# Designing a minibinder against ribosomal RNA large subunit methyltransferase H

The target is ribosomal RNA large subunit methyltransferase H from Bacillota.

Target sequence: MLSVRVICVGKLGEKFWKQACDEYIKRLSGYCKPEVIELPEQKLPDTPSAGQIQNALEKEAKLIREKIPQGAAVIAMCVEGKTMSSEQLAQTIGNLTVSGTSKLAVLIGGSCGLDEGLKREAKIRLSMSPMTFPHHLARVMVLEQIYRALNIQEGGKYHK

Starting binder sequence: MEEEIIEIMKKRKNWEQMSYKERIFPVVEYLLFAIDEGLSIEEVEKYLDEDQRAFFRELLKDS

The two are predicted to dock like this:
């Protein structure tokens, strides 16, 4: 069974965001072994310099790399990534599993995104949309996107 | 396409019976559907009633 570790920078502030994520984890458990890991976001001043942003991203990337399972295919969520429909993502994940991938690591950056080196190292750079969403909503949307892809993959194969 | 958006969001009876937490799910489903169709945030709001739009805007606030 595929394992899916979602590695997120930042904590959910409101209980209803946590409950929404827990519901998606429950739904995902029908298709994979899901896990969500929250990592601390580096604190930045109101108008951080480019150097301050880069340093924060590098520190976050170190923590992220520690949580990526050995042998995992890494999917980095970033606006410059490739936009995929639910069907395209289902096909992409299916191709990875046929190729022998048993572990996915999905990376969701904080307010400043993900470190460039980390994005460059990822097997897939995935964009949900060119729009920027608050991190609480973005996390839930990523979980839904993964759920749709796995549901299509299992439903299509199962109902043939 | 517009029928699917309307179907997700138009069931006023179900929406009014939903808790704040339960409303997140149809909003997220609607957002991903709209993104797949290439809709902007402004276009997404066209299909929402006033209560739904207020909830949607609250979720989009960065706080």
């Amino acid at each position: 069974m595929l394992s899916v570790r979602v590695i997120c920078v930042g904590k959910l502030g409101e209980k209803f965001w946590k409950q929404a994520c827990d519901e998606y984890i429950k739904r995902l458990s029908g298709y994979c072994k899901p896990e969500v890991i929250e990592l601390p976001e580096q604190k930045l001043p109101d108008t951080p310099s480019a150097g301050q942003i880069q340093n924060a991203l590098e520190k976050e990337a170190k923590l992220i790399r520690e949580k990526i399972p050995q042998g995992a295919a890494v999917i980095a969520m970033c606006v410059e990534g490739k936009t995929m429909s639910s069907e395209q993502l289902a096909q992409t994940i299916g191709n990875l599993t046929v190729s022998g991938t048993s572990k996915l690591a999905v990376l969701i950056g904080g307010s400043c995104g993900l470190d460039e080196g980390l994005k460059r190292e990822a097997k897939i750079r995935l964009s949900m949309s060119p729009m920027t969403f608050p991190h609480h909503l973005a996390r839930v949307m990523v979980l839904e996107q993964i759920y749709r892809a796995l549901n299509i993959q299992e439903g299509g194969k199962y109902h043939k | 396409m517009e029928e699917e958006i309307i179907e997700i969001m138009k069931k006023r009876k179900n929406w009014e019976q939903m808790s704040y937490k339960e409303r997140i799910f149809p909003v997220v489903e609607y957002l991903l559907f709209a993104i797949d169709e290439g809709l902007s945030i402004e276009e997404v709001e066209k299909y929402l009633d006033e209560d739904q739009r207020a909830f949607f805007r609250e979720l989009l606030k960065d706080s």

All structures and binding changes described here are computational predictions rather than experimental observations.

1. With Phe25→Ile/Glu29→Arg, predicted affinity increases. Both positions lie in the binder's third helix. Ile25 keeps the phenylalanine's contacts with target Glu23, Tyr24 and Arg27, losing Ala20. Glu29 made a backbone hydrogen bond to target Arg148 but sat near the like-charged Glu144, whereas Arg29 lies against Glu144 and Tyr158. Relief of charge repulsion is a plausible explanation, although neither substitution is tested alone. This candidate becomes the current lead.

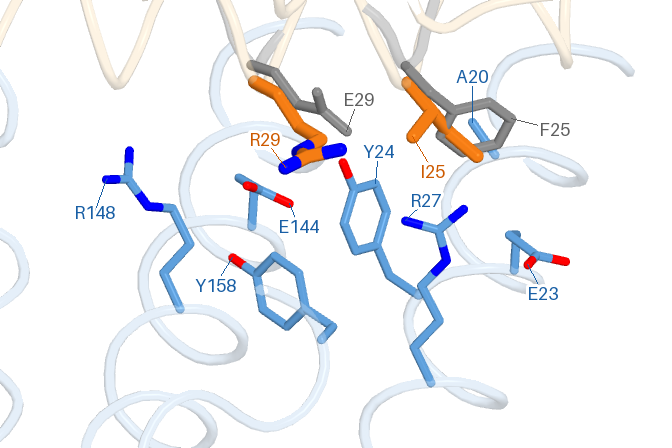
Glu29→Arg and Phe25→Ile near target Glu23, Tyr24, Arg27, Glu144 and Tyr158, with old side chains gray, new ones orange and target residues blue. Dashes in these pictures mark polar contacts in a single prediction; only those that persist from model to model count as bonds in the text.

2. Ile24→Leu/Leu31→Ile/Leu32→Arg/Leu59→Phe is predicted to bind far worse, and the model cannot place it reliably. In the current lead, Ile24 meets target Phe16, Trp17 and Ala20, Leu31 meets Met141, Leu32 meets Glu144 and Gln145, and Leu59 meets Trp17. Reshaping so many nonpolar contacts while adding a charge may spoil the fit, but no single substitution can be blamed.

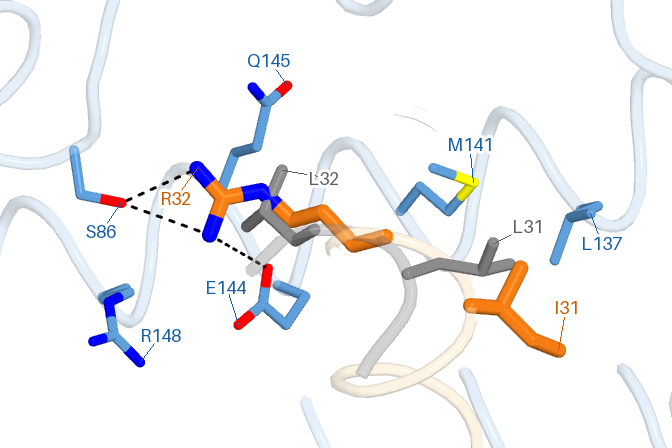
Leu32→Arg and Leu31→Ile with target Met141, Glu144, Gln145 and Arg148.

3. Arg29→His/Lys61→Tyr underperforms in silico, yielding no dependable binding geometry. Histidine is shorter than arginine and mostly uncharged, so it may be a poorer partner for target Glu144 and Tyr158. Lys61, in the binder's fifth helix, only grazes target Pro134 in the current lead, though its replacement could also contribute.

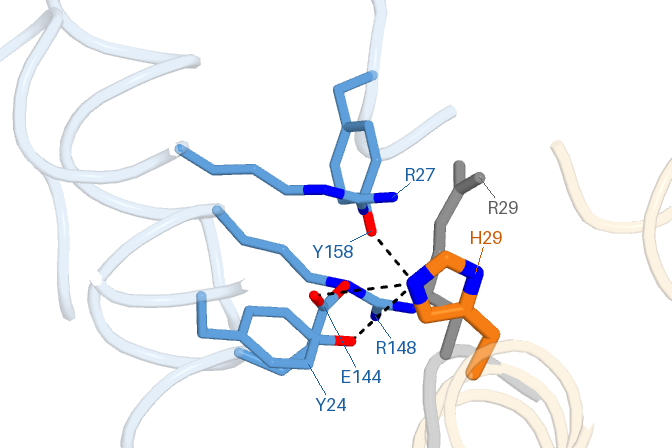
Arg29→His with target Glu144, Arg148 and Tyr158.

4. The modelled interaction gets much weaker with Arg29→Glu/Ile35→Ser/Ile41→Val/Lys61→Leu, and the binder's placement is uncertain. Glu29 would restore the negative charge beside target Glu144. The starting design docks despite that charge, so the other changes probably matter too. Ser35 and Val41 remove nonpolar bulk where Ile35 meets target Ser129, Met131 and Phe133 and Ile41 meets Met131.

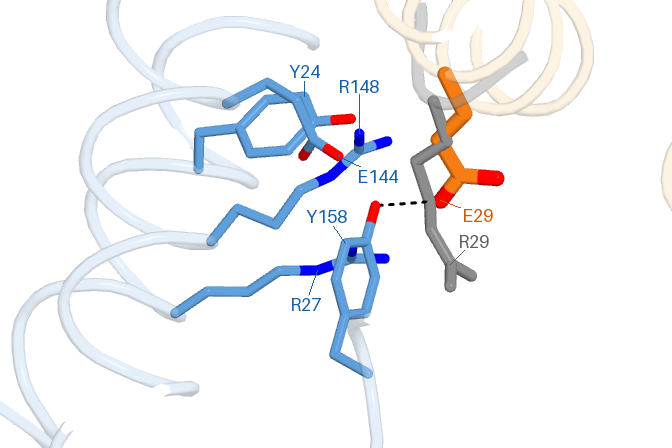
Arg29→Glu with target Arg27, Glu144, Arg148 and Tyr158.

5. Lys21→Ala/Ile41→Leu is superior by the score and becomes the current lead. Lys21 touched target Gln19, and the small, helix-favoring alanine touches both Gln19 and Phe16. Leu41, in the binder's fourth helix, loses steady contact with target Met131. Elsewhere, binder Glu4 gains a salt bridge to target Arg148, while binder Arg29 approaches the like-charged Arg27. A closer fit at Phe16 may help, but the contacts are mixed.

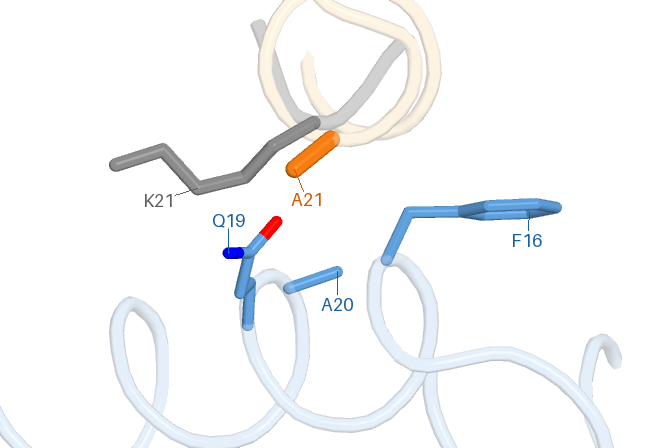
Lys21→Ala with target Phe16, Gln19 and Ala20.

6. Val28→Ser/Leu31→Ile leaves predicted affinity about the same and is not kept. Val28 rested against target Val140, Met141 and Glu144, which serine only brushes. Ile31 retains target Met141 and adds Phe133. Binder Asp36 gains a hydrogen bond to the backbone of target Ser86, while the salt bridges from binder Glu4 to Arg148 and binder Arg29 to Glu144 disappear. Gains and losses may cancel, and position 28 seems not to require valine's bulk.

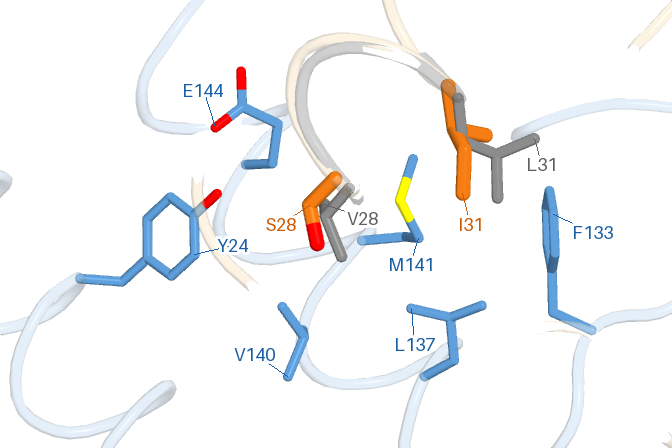
Val28→Ser and Leu31→Ile with target Phe133, Val140, Met141 and Glu144.

7. Predicted affinity decreases with Ile24→Val/Leu60→Ala. Val24 still reaches target Phe16, Trp17 and Ala20, but offers one carbon fewer. Ala60, in the fifth helix, gives up leucine's contact with target Phe133 and only skims Pro134 and Leu137. Binder Arg29 also loses its packing against target Glu144. Both substitutions shrink hydrophobic side chains, so less complete burial of the target's nonpolar surface is a likely cause.

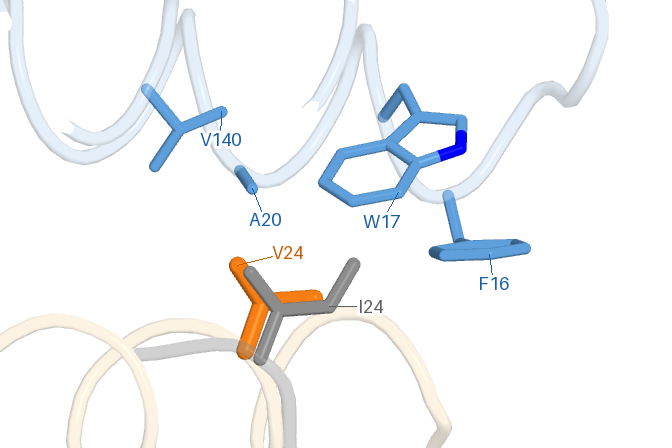
Ile24→Val with target Phe16, Trp17, Ala20 and Val140.

8. Ile24→Ala/Lys61→Pro is far inferior by the score, and no reliable complex emerges. Alanine removes most of the side chain that covers target Phe16, Trp17 and Ala20. Proline lacks the backbone amide hydrogen that helices use and may distort the end of the fifth helix, near target Pro134. Either effect could account for the result.

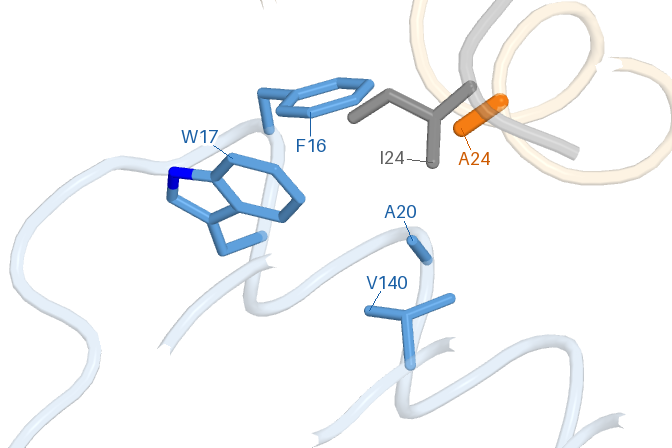
Ile24→Ala with target Phe16, Trp17, Ala20 and Val140.

9. For Ala21→Leu/Ile24→Leu/Ile25→Ser/Leu60→Gln, the modelled interaction gets weaker. Leu21 exchanges target Gln19 for Ala20, and Leu24 holds Phe16 and Trp17 but loses Ala20. Ser25 trades packing against target Glu23 and Tyr24 for hydrogen bonds to Arg27 and Tyr158. Gln60 leaves target Phe133 and makes only slight contact with Pro134. The new hydrogen bonds apparently do not repay the lost nonpolar contact.

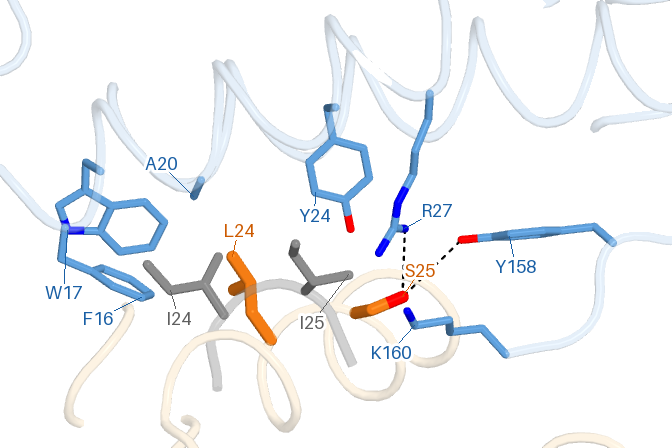
Ile24→Leu and Ile25→Ser with target Phe16, Trp17, Tyr24, Arg27 and Tyr158.

10. Ile25→Val/Leu41→Glu is predicted to bind worse. Val25 keeps the same target partners, Glu23 and Tyr24, and neither residue at position 41 touches the target consistently. The salt bridge from binder Glu4 to target Arg148 is lost. These contacts explain little, though valine buries less surface and a charge at position 41 might disturb the binder's own packing.

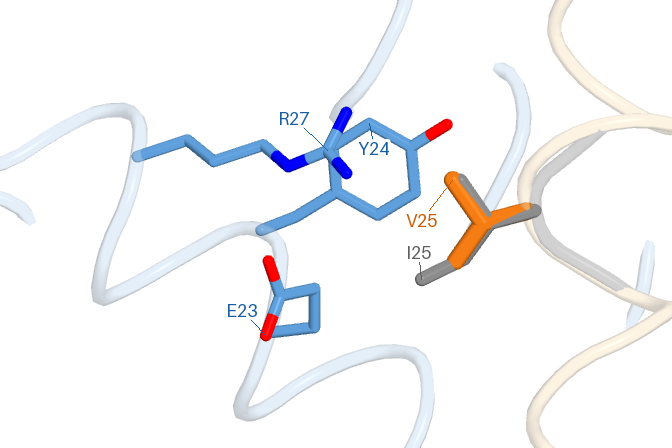
Ile25→Val with target Glu23, Tyr24 and Arg27.

11. Tyr20→Lys/Leu32→Val outperforms the current lead in silico and replaces it. Lys20 retains the contact with target Phe16, probably through its long aliphatic stem. Val32 keeps target Met141 and Glu144 and exchanges Gln145 for Arg148. Binder Ile25 gains target Ala20, while binder Arg29 moves away from the like-charged Arg27 and hydrogen-bonds to the Tyr158 backbone. The smaller valine may let the helix seat better. The salt bridges from binder Glu4 and Arg29 both vanish, so neither appears essential.

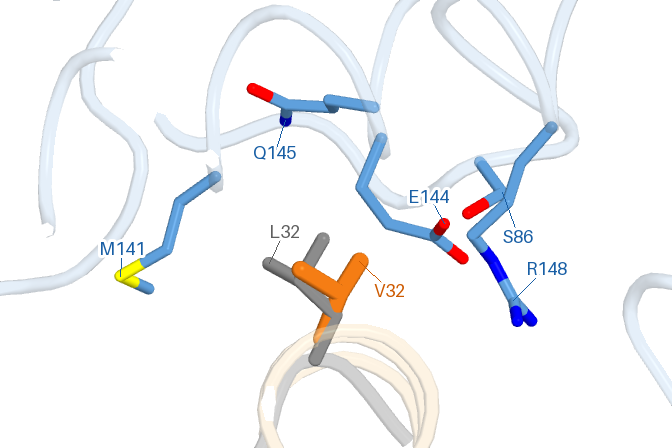
Leu32→Val with target Met141, Glu144, Gln145 and Arg148.

12. Phe33→Met/Asp36→Asn is about level by the score, so the current lead stands. Phe33 lay against target Arg148, His159 and Lys160, whereas methionine just reaches Arg148. Asp36 hydrogen-bonded to target Ser86, including its backbone, and formed a salt bridge with Arg148. Neutral Asn36 keeps only a hydrogen bond to Ser86. Binder Val32 regains target Gln145 but loses Arg148. The lost contacts may contribute little, as exposed interactions often do.

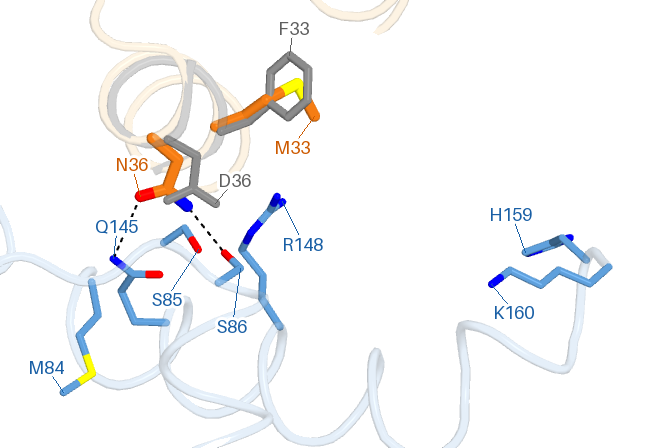
Asp36→Asn and Phe33→Met with target Ser86, Arg148, His159 and Lys160.

13. With Lys20→Ile/Ile24→Asn, predicted affinity decreases sharply and the model finds no trustworthy arrangement. Both binder positions contact target Phe16 in the current lead, and Ile24 also covers Trp17 and Ala20. Asparagine would bring a polar amide to this hydrophobic patch, where shedding water is costly. That is the likelier cause, but an effect of the branched Ile20 cannot be excluded.

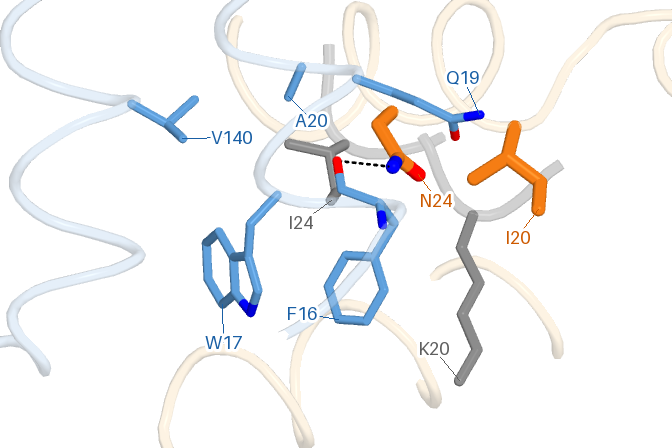
Ile24→Asn and Lys20→Ile with target Phe16, Trp17 and Ala20.

14. Ile25→Glu/Leu31→Val is inferior by the score. Glu25 keeps target Tyr24 and forms a salt bridge with Arg27, but loses Ala20 and Glu23. The shorter Val31 has only a tenuous contact with target Met141, and binder Asp62 loses its contacts with target Pro134 and His136. As in candidate 9, a new polar interaction at position 25 does not seem to offset the accompanying losses.

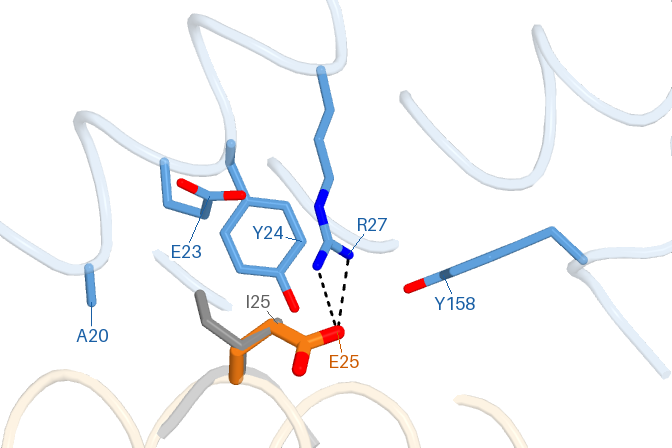
Ile25→Glu with target Ala20, Glu23, Tyr24 and Arg27.

15. The modelled interaction gets stronger with Lys10→Gly/Arg23→Gln/Val28→Ala/Leu60→Met, which becomes the current lead. Binder positions 10, in a loop, and 23 have no consistent target contact before or after. Ala28 touches target Tyr24, Val140, Met141 and Glu144 only lightly, while Met60 keeps Phe133 and adds Pro134. Binder Ile24 gains target Val140, binder Leu31 gains Phe133, and binder Ile25 forms a backbone hydrogen bond to Tyr24. Alanine may let its neighbors settle closer, although the credit belongs to the set.

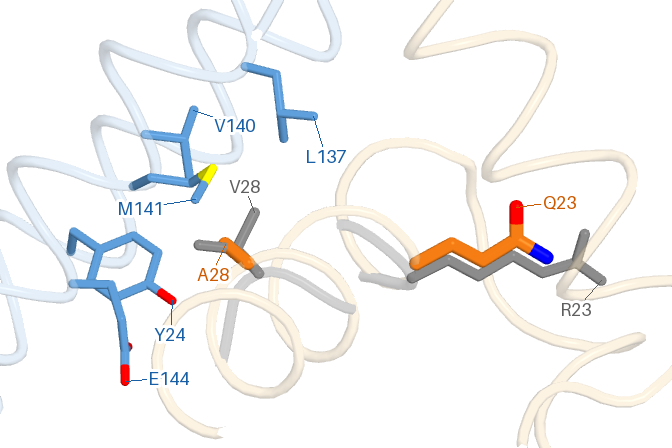
Val28→Ala and Arg23→Gln with target Tyr24, Val140, Met141 and Glu144.

16. Ala21→Phe/Arg29→Tyr underperforms by a wide margin in silico, and its position on the target is unresolved. Phenylalanine may crowd the site where Ala21 meets target Phe16 and Gln19. Tyrosine removes the positive charge beside target Glu144 and may be unable to reproduce arginine's hydrogen bond to the Tyr158 backbone. The two effects cannot be separated.

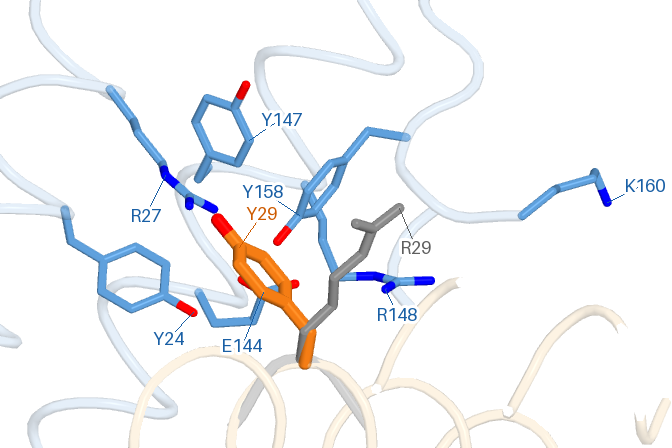
Arg29→Tyr, laid onto the earlier design's pose, with target Glu144, Arg148 and Tyr158.

Candidate 15 is the best design overall, carrying the substitutions of candidates 1, 5 and 11 along with its own. It is predicted to bind far better than the starting design, and its interface is modelled with confidence.

Final binder sequence: MEEEIIEIMGKRKNWEQMSKAEQIIPVARYLVFAIDEGLSLEEVEKYLDEDQRAFFRELMKDS

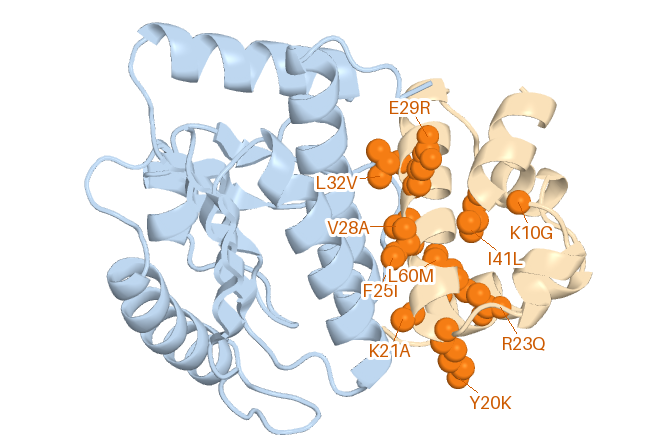
The final complex, with the target pale blue, the binder pale orange and side chains that differ from the start as orange spheres.

For this target, the predictions favor a largely nonpolar interface carried by the binder's third helix and supported by its fourth and fifth. Because substitutions always come in groups, preferences at single positions are inferences. Position 24 appears to need isoleucine against target Phe16, Trp17, Ala20 and Val140, since every candidate replacing it is predicted to bind worse. Isoleucine is also favored at 25, against target Ala20, Glu23 and Tyr24. Binder Leu31, Ile35, Leu41, Leu59 and Met60 supply hydrophobic cover for target Trp17, Met131, Phe133, Pro134, Leu137 and Met141.

Compact side chains suit the positions nearby: alanine at 21 and 28, and valine at 32. Position 20 accepts lysine beside target Phe16. Among the polar residues, the clearest preference is for arginine at 29, beside target Glu144 and Tyr158, while the salt bridge from binder Asp36 to target Arg148 seems dispensable.

The predictions argue against shrinking positions 24, 25 or 60 from these choices or making them polar, placing bulky residues at 21, replacing Arg29, and giving up hydrophobic packing for an extra hydrogen bond or salt bridge.